# Designing a minibinder against a DUF1573 domain protein

The target is a DUF1573 domain-containing protein from a Betaproteobacteria bacterium.

Target sequence: MGLGLVAHAASGFSLTGIDPDLKSYPLQSAEFGRLDIRAGWVDGAPERMVFEIRNPLAAPVHCASVQLDLRDRGRVIRGLEPAVWVPANQLRRSGLRPLRKEEVKQFSLVCTCLRRSDKGPCEAPLKP

Starting binder: INEGDLWVLFLEYLIRELEKALKAGDAEKFRFTLRMARIALREFRRYLRRQRRRIDAGESEEVDRRKLRRYRRARRRARRIIRRLEREFRRAQQ

In silico complex, binder last:
């Protein structure tokens, strides 16, 4: 992988205006635990699962999918409809369908933030 | 920074996770991460379609046509890499 890496190091960053040291990482357990996630199903539409995500962190988080343990299919991943970017101290809503309450044993949102290393703090993105 | 930049960074993360799972021989992790990558590619395409409509309507303030083109290029590149990793995974499963 020697010479091919030079292109990766130089070319991607300048187009986005993002600090090259900031990368997307999954939230650490403590960070994820601080999110206020409420989930349920819509009355009158039992195949509509809904999520409400409040982000008390000082940096934005991105939630694009959900891991589901399904009673008759095991572990699957579904995309949120829509995927949401939740700014610091704000709330966003999302969901997915069709998915009935009886099908779901457990769920866990898949969310990320920007940070400089897999153990560093979530950071606010830089403006261009 | 806007949502498109976050999508690109997320795809890069998923590619790193696929590479790690492949090197570790962790088939379960690879399959799970691949499903996330497919979802991400689909949702990013939907996001880009929405941005194109906003640009065409003269309503976009975050993404211009140049940036949209760059995002599309990044998505296509990510998809090619993910497909290559999938082929390598299938070969390793024989």
């Amino acid at each position: 992988m020697g010479l091919g890496l030079v292109a990766h190091a130089a070319s991607g960053f300048s187009l986005t205006g993002i600090d090259p040291d900031l990368k997307s990482y999954p939230l650490q357990s403590a960070e994820f635990g601080r999110l206020d996630i409420r989930a349920g199903w819509v009355d009158g539409a039992p195949e509509r699962m809904v999520f409400e995500i409040r982000n008390p962190l000082a940096a934005p988080v991105h939630c694009a999918s959900v891991q589901l343990d399904l009673r008759d299919r095991g572990r699957v991943i579904r995309g949120l409809e829509p995927a949401v970017w939740v700014p610091a101290n704000q709330l966003r809503r999302s969901g997915l369908r069709p998915l009935r309450k009886e099908e779901v044993k457990q769920f866990s949102l898949v969310c990320t933030c920007l940070r400089r290393s897999d153990k560093g703090p979530c950071e606010a993105p830089l403006k261009p | 920074i806007n949502e498109g930049d976050l999508w690109v960074l997320f795809l890069e993360y998923l590619i790193r996770e696929l590479e790690k799972a492949l090197k570790a021989g962790d088939a379960e992790k690879f399959r799970f991460t691949l499903r996330m990558a497919r979802i991400a590619l689909r949702e990013f395409r939907r996001y880009l379609r929405r941005q194109r409509r906003r640009i065409d309507a003269g309503e976009s303030e975050e993404v211009d046509r140049r940036k949209l083109r760059r995002y599309r290029r990044a998505r296509r590149r990510a998809r090619r890499i993910i497909r290559r990793l999938e082929r390598e995974f299938r070969r390793a499963q024989q």

Structures and outcomes alike are computed rather than measured, and each effect reflects how a model rates the predicted interface.

## Sites across the three helices

What does I39V do in the binder's second helix?

It scores about the same as the starting design, which remains the parent. Valine keeps the branched, nonpolar character of isoleucine with one carbon fewer. Neither design settles into a reliable placement on the target, so there are no contacts to compare.

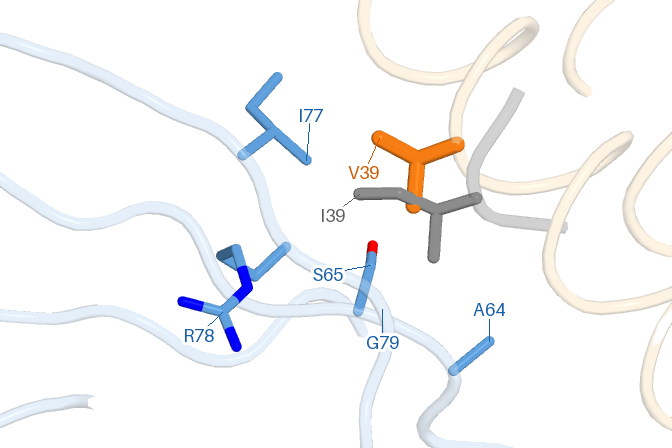
Binder mutation I39V near target A64, I77, R78 and G79, with the old side chain gray, the new one orange and target residues blue. Each close-up shows one of several predicted models, with close polar atoms joined by dashes; only those that persist from model to model count as bonds in the text.

How does F10Y, in the first helix, compare?

This variant outperforms the parent in silico and replaces it. The binder now has a credible pose, with Y10 lying against the target's strand residues H62, A64 and T112. Tyrosine adds a hydroxyl to the ring, which may suit this partly polar patch, although no specific hydrogen bond appears to confirm that.

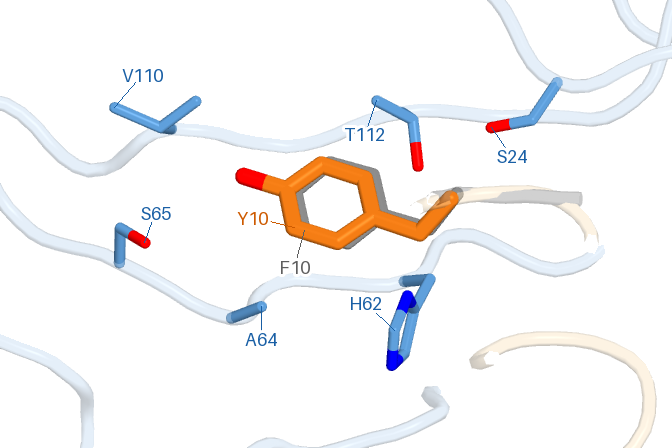
F10Y near target H62, A64 and T112.

What follows from R84Q in the third helix?

The prediction hardly moves, and the parent stays. The arginine only grazes target G2, and the neutral glutamine finds no lasting partner, suggesting that this charge contributes little.

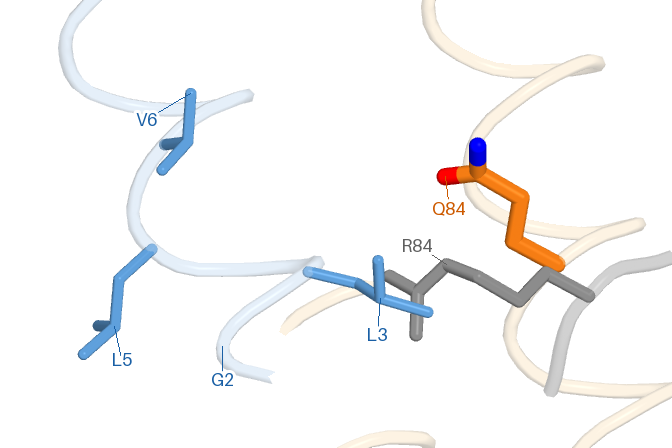
R84Q near target G2, L3, L5 and V6.

What about A74I, in the same helix?

It scores level with the parent and is not kept. Alanine and isoleucine both rest against target F13, so the extra nonpolar bulk seems to fit without adding anything useful.

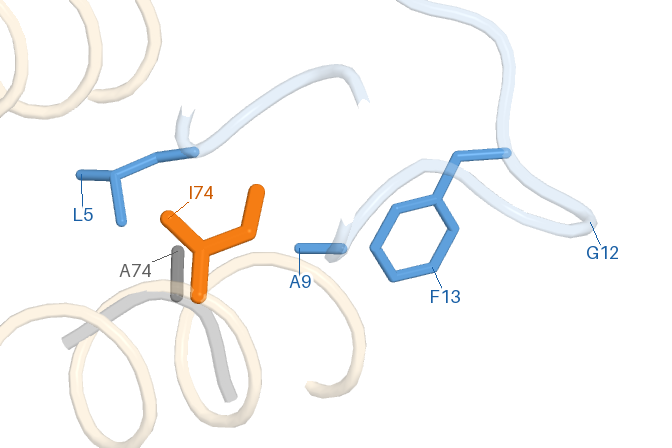
A74I near target A9, G12 and F13.

## The first helix and the start of the second

How does the complex respond to L9E+E28M?

The pair is predicted to destabilize it severely and is discarded. In the parent, binder L9 nestles against target L15 and L114, while binder E28 forms a salt bridge with target R75. The variant has no dependable pose. A carboxylate between leucines would be costly, and methionine cannot form the salt bridge, but this variant cannot separate the two effects.

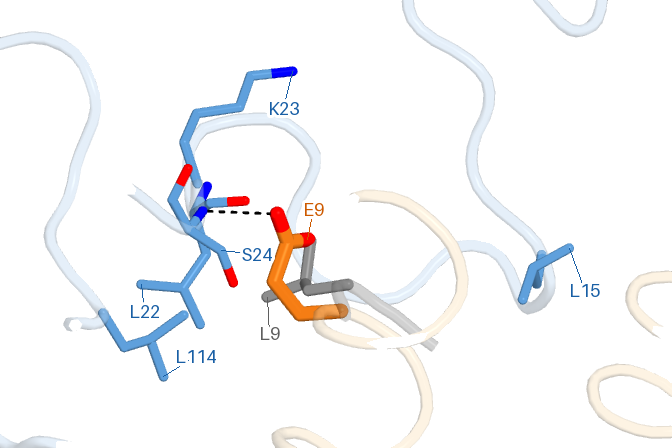
L9E near target L15, L22 and L114.

Where does L9F+Y13F, both in the first helix, stand?

It scores below the parent and is dropped. Binder L9 had met the target's leucines and binder Y13 had covered target S24, P26 and T112, but the placement now becomes uncertain. Phenylalanine may be the wrong shape at 9, or the hydroxyl at 13 may matter beside serine and threonine.

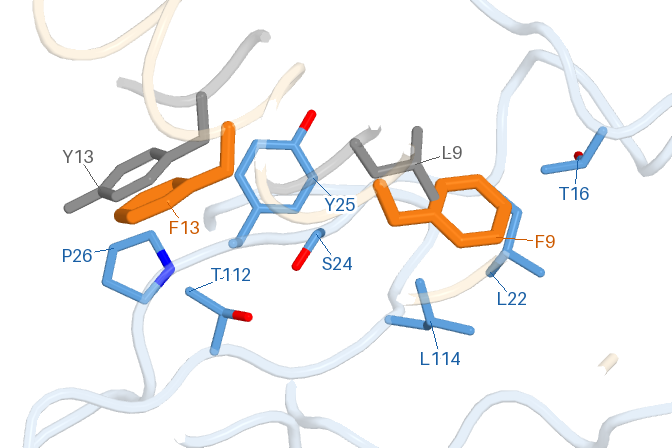
L9F+Y13F near target S24, P26, T112 and L114.

What is the effect of E28Q, early in the second helix?

It is computed to be roughly neutral, so E28 stays. The salt bridge to target R75 disappears, as does binder F32's contact with that arginine. The bridge therefore looks dispensable, which casts suspicion on L9E in the earlier pair, though methionine at 28 is untested alone.

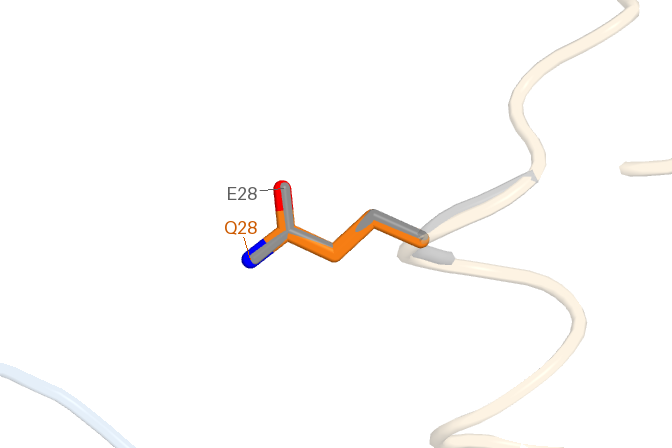
E28Q, with the old binder laid onto the new pose and no target residue close enough to draw.

How does Y10L fare in the first helix?

The variant underperforms in silico, and tyrosine is retained. The ring's fit against target H62, A64 and T112 gives way to an unresolved pose. Since phenylalanine also scores below tyrosine here, a nonpolar side chain alone seems insufficient, and the hydroxyl-bearing ring is probably what suits the patch.

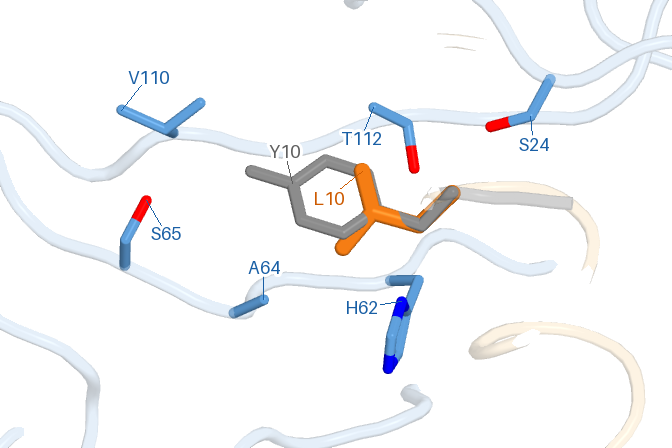
Y10L near target H62, A64 and T112.

What happens with L9F+R16K, along the same helix?

Predicted affinity falls sharply, and the parent stands. In it, binder L9 touches target L15 and L114, and binder R16 hydrogen-bonds to the backbone of target S24; the variant cannot be placed reliably. Lysine keeps the charge but lacks arginine's reach and broad hydrogen-bonding group. Both L9F pairs score poorly, but neither isolates that mutation.

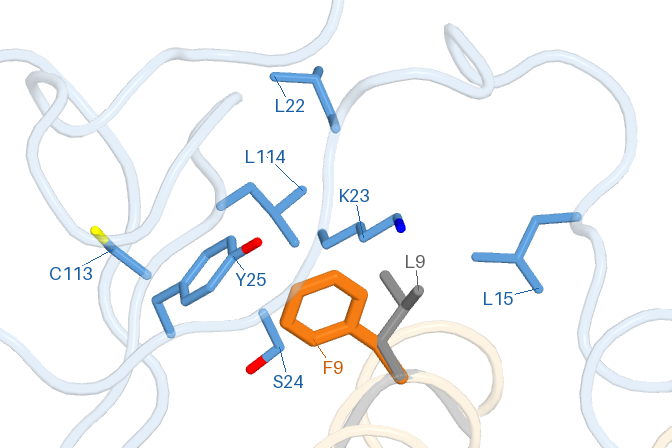
L9F near target L15, S24 and L114, with the variant laid onto the earlier design's pose.

And D5K, near the beginning of that helix?

It is computed to be strongly unfavorable and is set aside. Binder D5 sits against I18 in a target loop, whereas lysine leaves no trustworthy pose. No salt bridge is involved, so the contacts do not explain the size of the drop. The added length or reversed charge could be responsible.

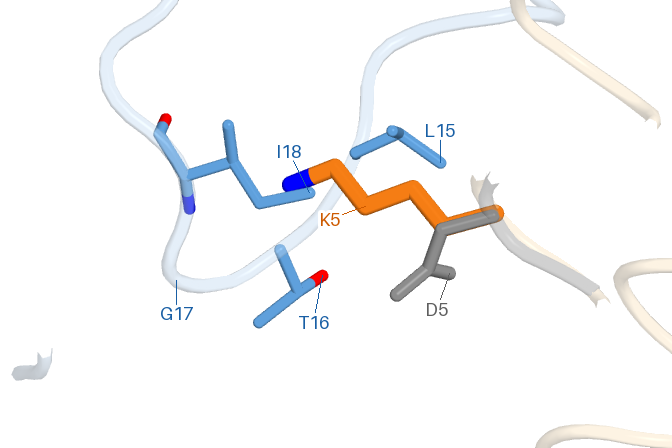
D5K near target L15, T16 and I18, with the variant laid onto the earlier design's pose.

## The second helix and the N-terminal end

What does E43Q do in the second helix?

Predicted affinity rises markedly, and this variant becomes the parent. The glutamate has no persistent partner, but glutamine hydrogen-bonds to the backbone of target A64 and L80. The pose shifts, and binder V8 leaves target F13. An amide can donate hydrogen bonds as well as accept them, which a charged carboxylate cannot, and that plausibly lets it pair with the target's exposed backbone.

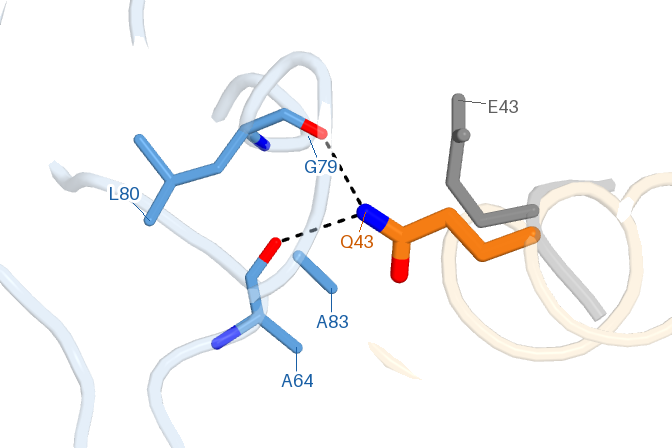
E43Q near target A64, G79, L80 and A83.

How does I1M+L6V, at the N-terminal end, compare?

It scores above the parent and is carried forward. Binder I1 touches target P125, while M1 also reaches target I18 and L114. In the first helix, V6 keeps leucine's contact with target W85 and adds H62. As the pose shifts, binder V8 meets target L15, and binder E12 and R77 meet target F13. A flexible methionine and a compact valine may allow closer seating, but the credit belongs to the pair.

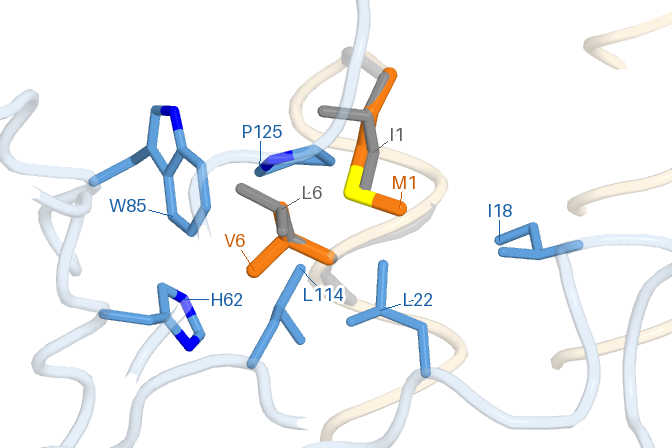
I1M+L6V near target I18, H62, W85, L114 and P125, with the old binder laid onto the new pose.

What comes of E3M+R35Q, in the first and second helices?

The combination is predicted to stabilize the complex and becomes the new parent. Binder E3 has no regular partner, whereas M3 lies on target W85. Binder R35 leans on target I77, which Q35 only brushes. The pose moves again, separating binder E12 and R77 from target F13, and binder M36 from target I77. Methionine against tryptophan is an attractive explanation, though neither mutation is tested alone.

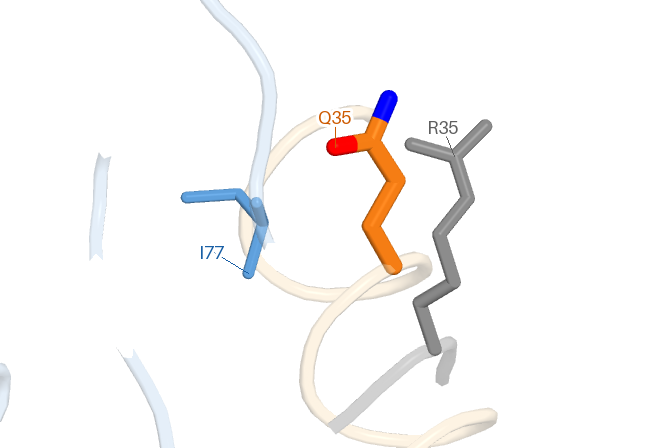
R35Q near target I77.

## The third helix and the first

Does R70K+R84V, in the third helix, change the prediction?

It scores much like the parent and is not adopted. Binder R70 rests on target L15, while lysine only skims T16. At 84, a faint touch on target L3 becomes packing against target M1. Binder E12 and E19 also pick up target F13 and V6, respectively. These exchanges either cancel or matter little.

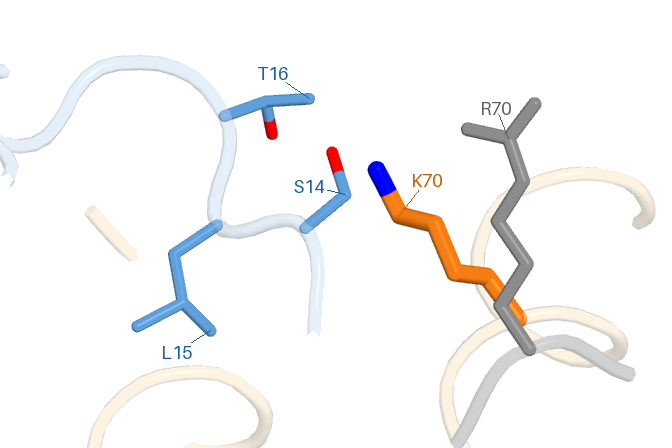
R70K near target S14, L15 and T16.

How does M1Q+R16K, at the N-terminus and in the first helix, perform?

It underperforms the parent in silico and is left behind. Binder M1 packs among target I18, L114, P125 and P128, with a backbone-to-backbone hydrogen bond to P128. In the shifted pose, Q1 lies by target W85 instead, K16 loses arginine's bond to the target S24 backbone, and binder E12 regains target F13. Glutamine is probably too polar for methionine's niche, but R16K appears in both this and another unfavorable pair, so either mutation could be responsible.

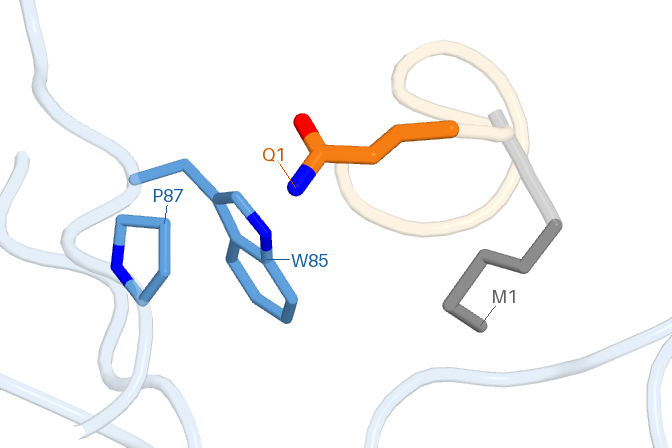
M1Q near target W85 and P87, with the old binder laid onto the new pose.

What is the result of R77A+R84Q in the third helix?

Predicted affinity is essentially unchanged, and the parent is kept. Binder R77 only grazes target H8 and S11, while alanine sits against target F13. Q84 gives up a marginal contact with target L3. Neither arginine appears important to the interface.

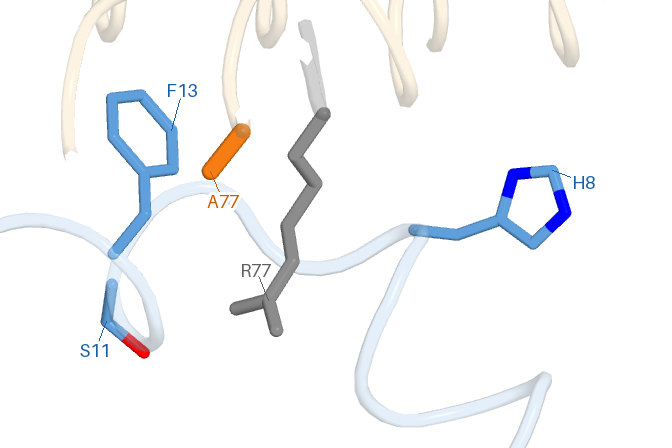
R77A near target H8, S11 and F13.

How does E12D+R84H, in the first and third helices, score?

It comes out about even, leaving the parent in place. Shortening the acid at 12 trades a glancing contact with target G12 for one with A9, and H84 has no stable partner. Binder R16 gains target K23 and binder M36 regains target I77, without evident benefit. Both mutated sites look peripheral.

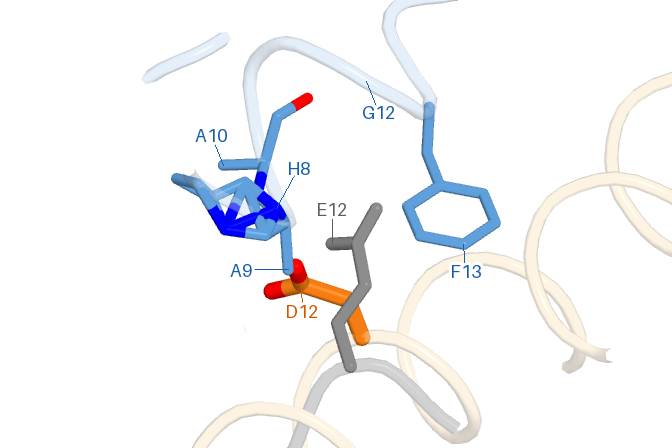
E12D near target A9, G12 and F13.

## The whole interface

The best design carries I1M+E3M+L6V+F10Y+R35Q+E43Q. It scores far above the starting binder and has a confidently predicted interface.

Final sequence: MNMGDVWVLYLEYLIRELEKALKAGDAEKFRFTLQMARIALRQFRRYLRRQRRRIDAGESEEVDRRKLRRYRRARRRARRIIRRLEREFRRAQQ

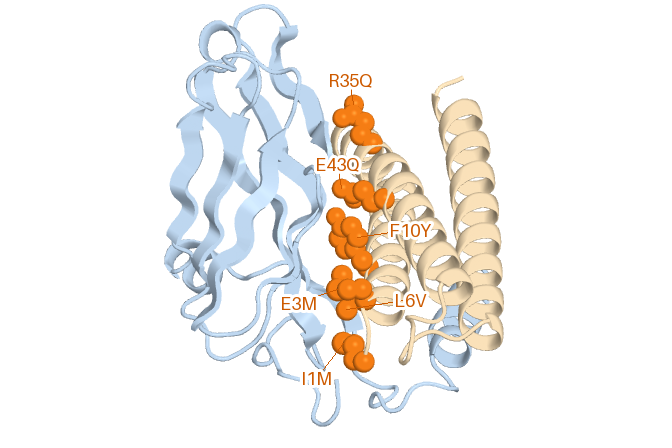
The final complex, with the target pale blue, the binder pale orange and side chains that differ from the start shown as orange spheres.

## What this target wants from a binder

The predictions favor a first helix that lays aromatic and nonpolar side chains across the target's strands. The clearest preferences are tyrosine at binder position 10, against target H62, A64 and T112, and glutamine rather than glutamate at 43, facing the backbone of target A64 and L80.

At the N-terminal end, they favor methionine at 1 among target I18, L114, P125 and P128, with M3 and V6 against target W85. Binder L9 by target L114, Y13 over target S24 and P26, and R16 at the target S24 backbone also look worth keeping. All of this evidence comes from paired mutations. Binder W7, F32, M36 and I39 add further packing, though their individual importance is not established.

The predictions disfavor lysine in place of D5, and leucine or phenylalanine at 10. Less certainly, they argue against glutamate or phenylalanine at 9, phenylalanine at 13, glutamine at 1 and lysine at 16. The salt bridge from binder position 28 appears optional, and the mutations tried at 12, 70, 74, 77 and 84 make little computed difference, even when they add contacts.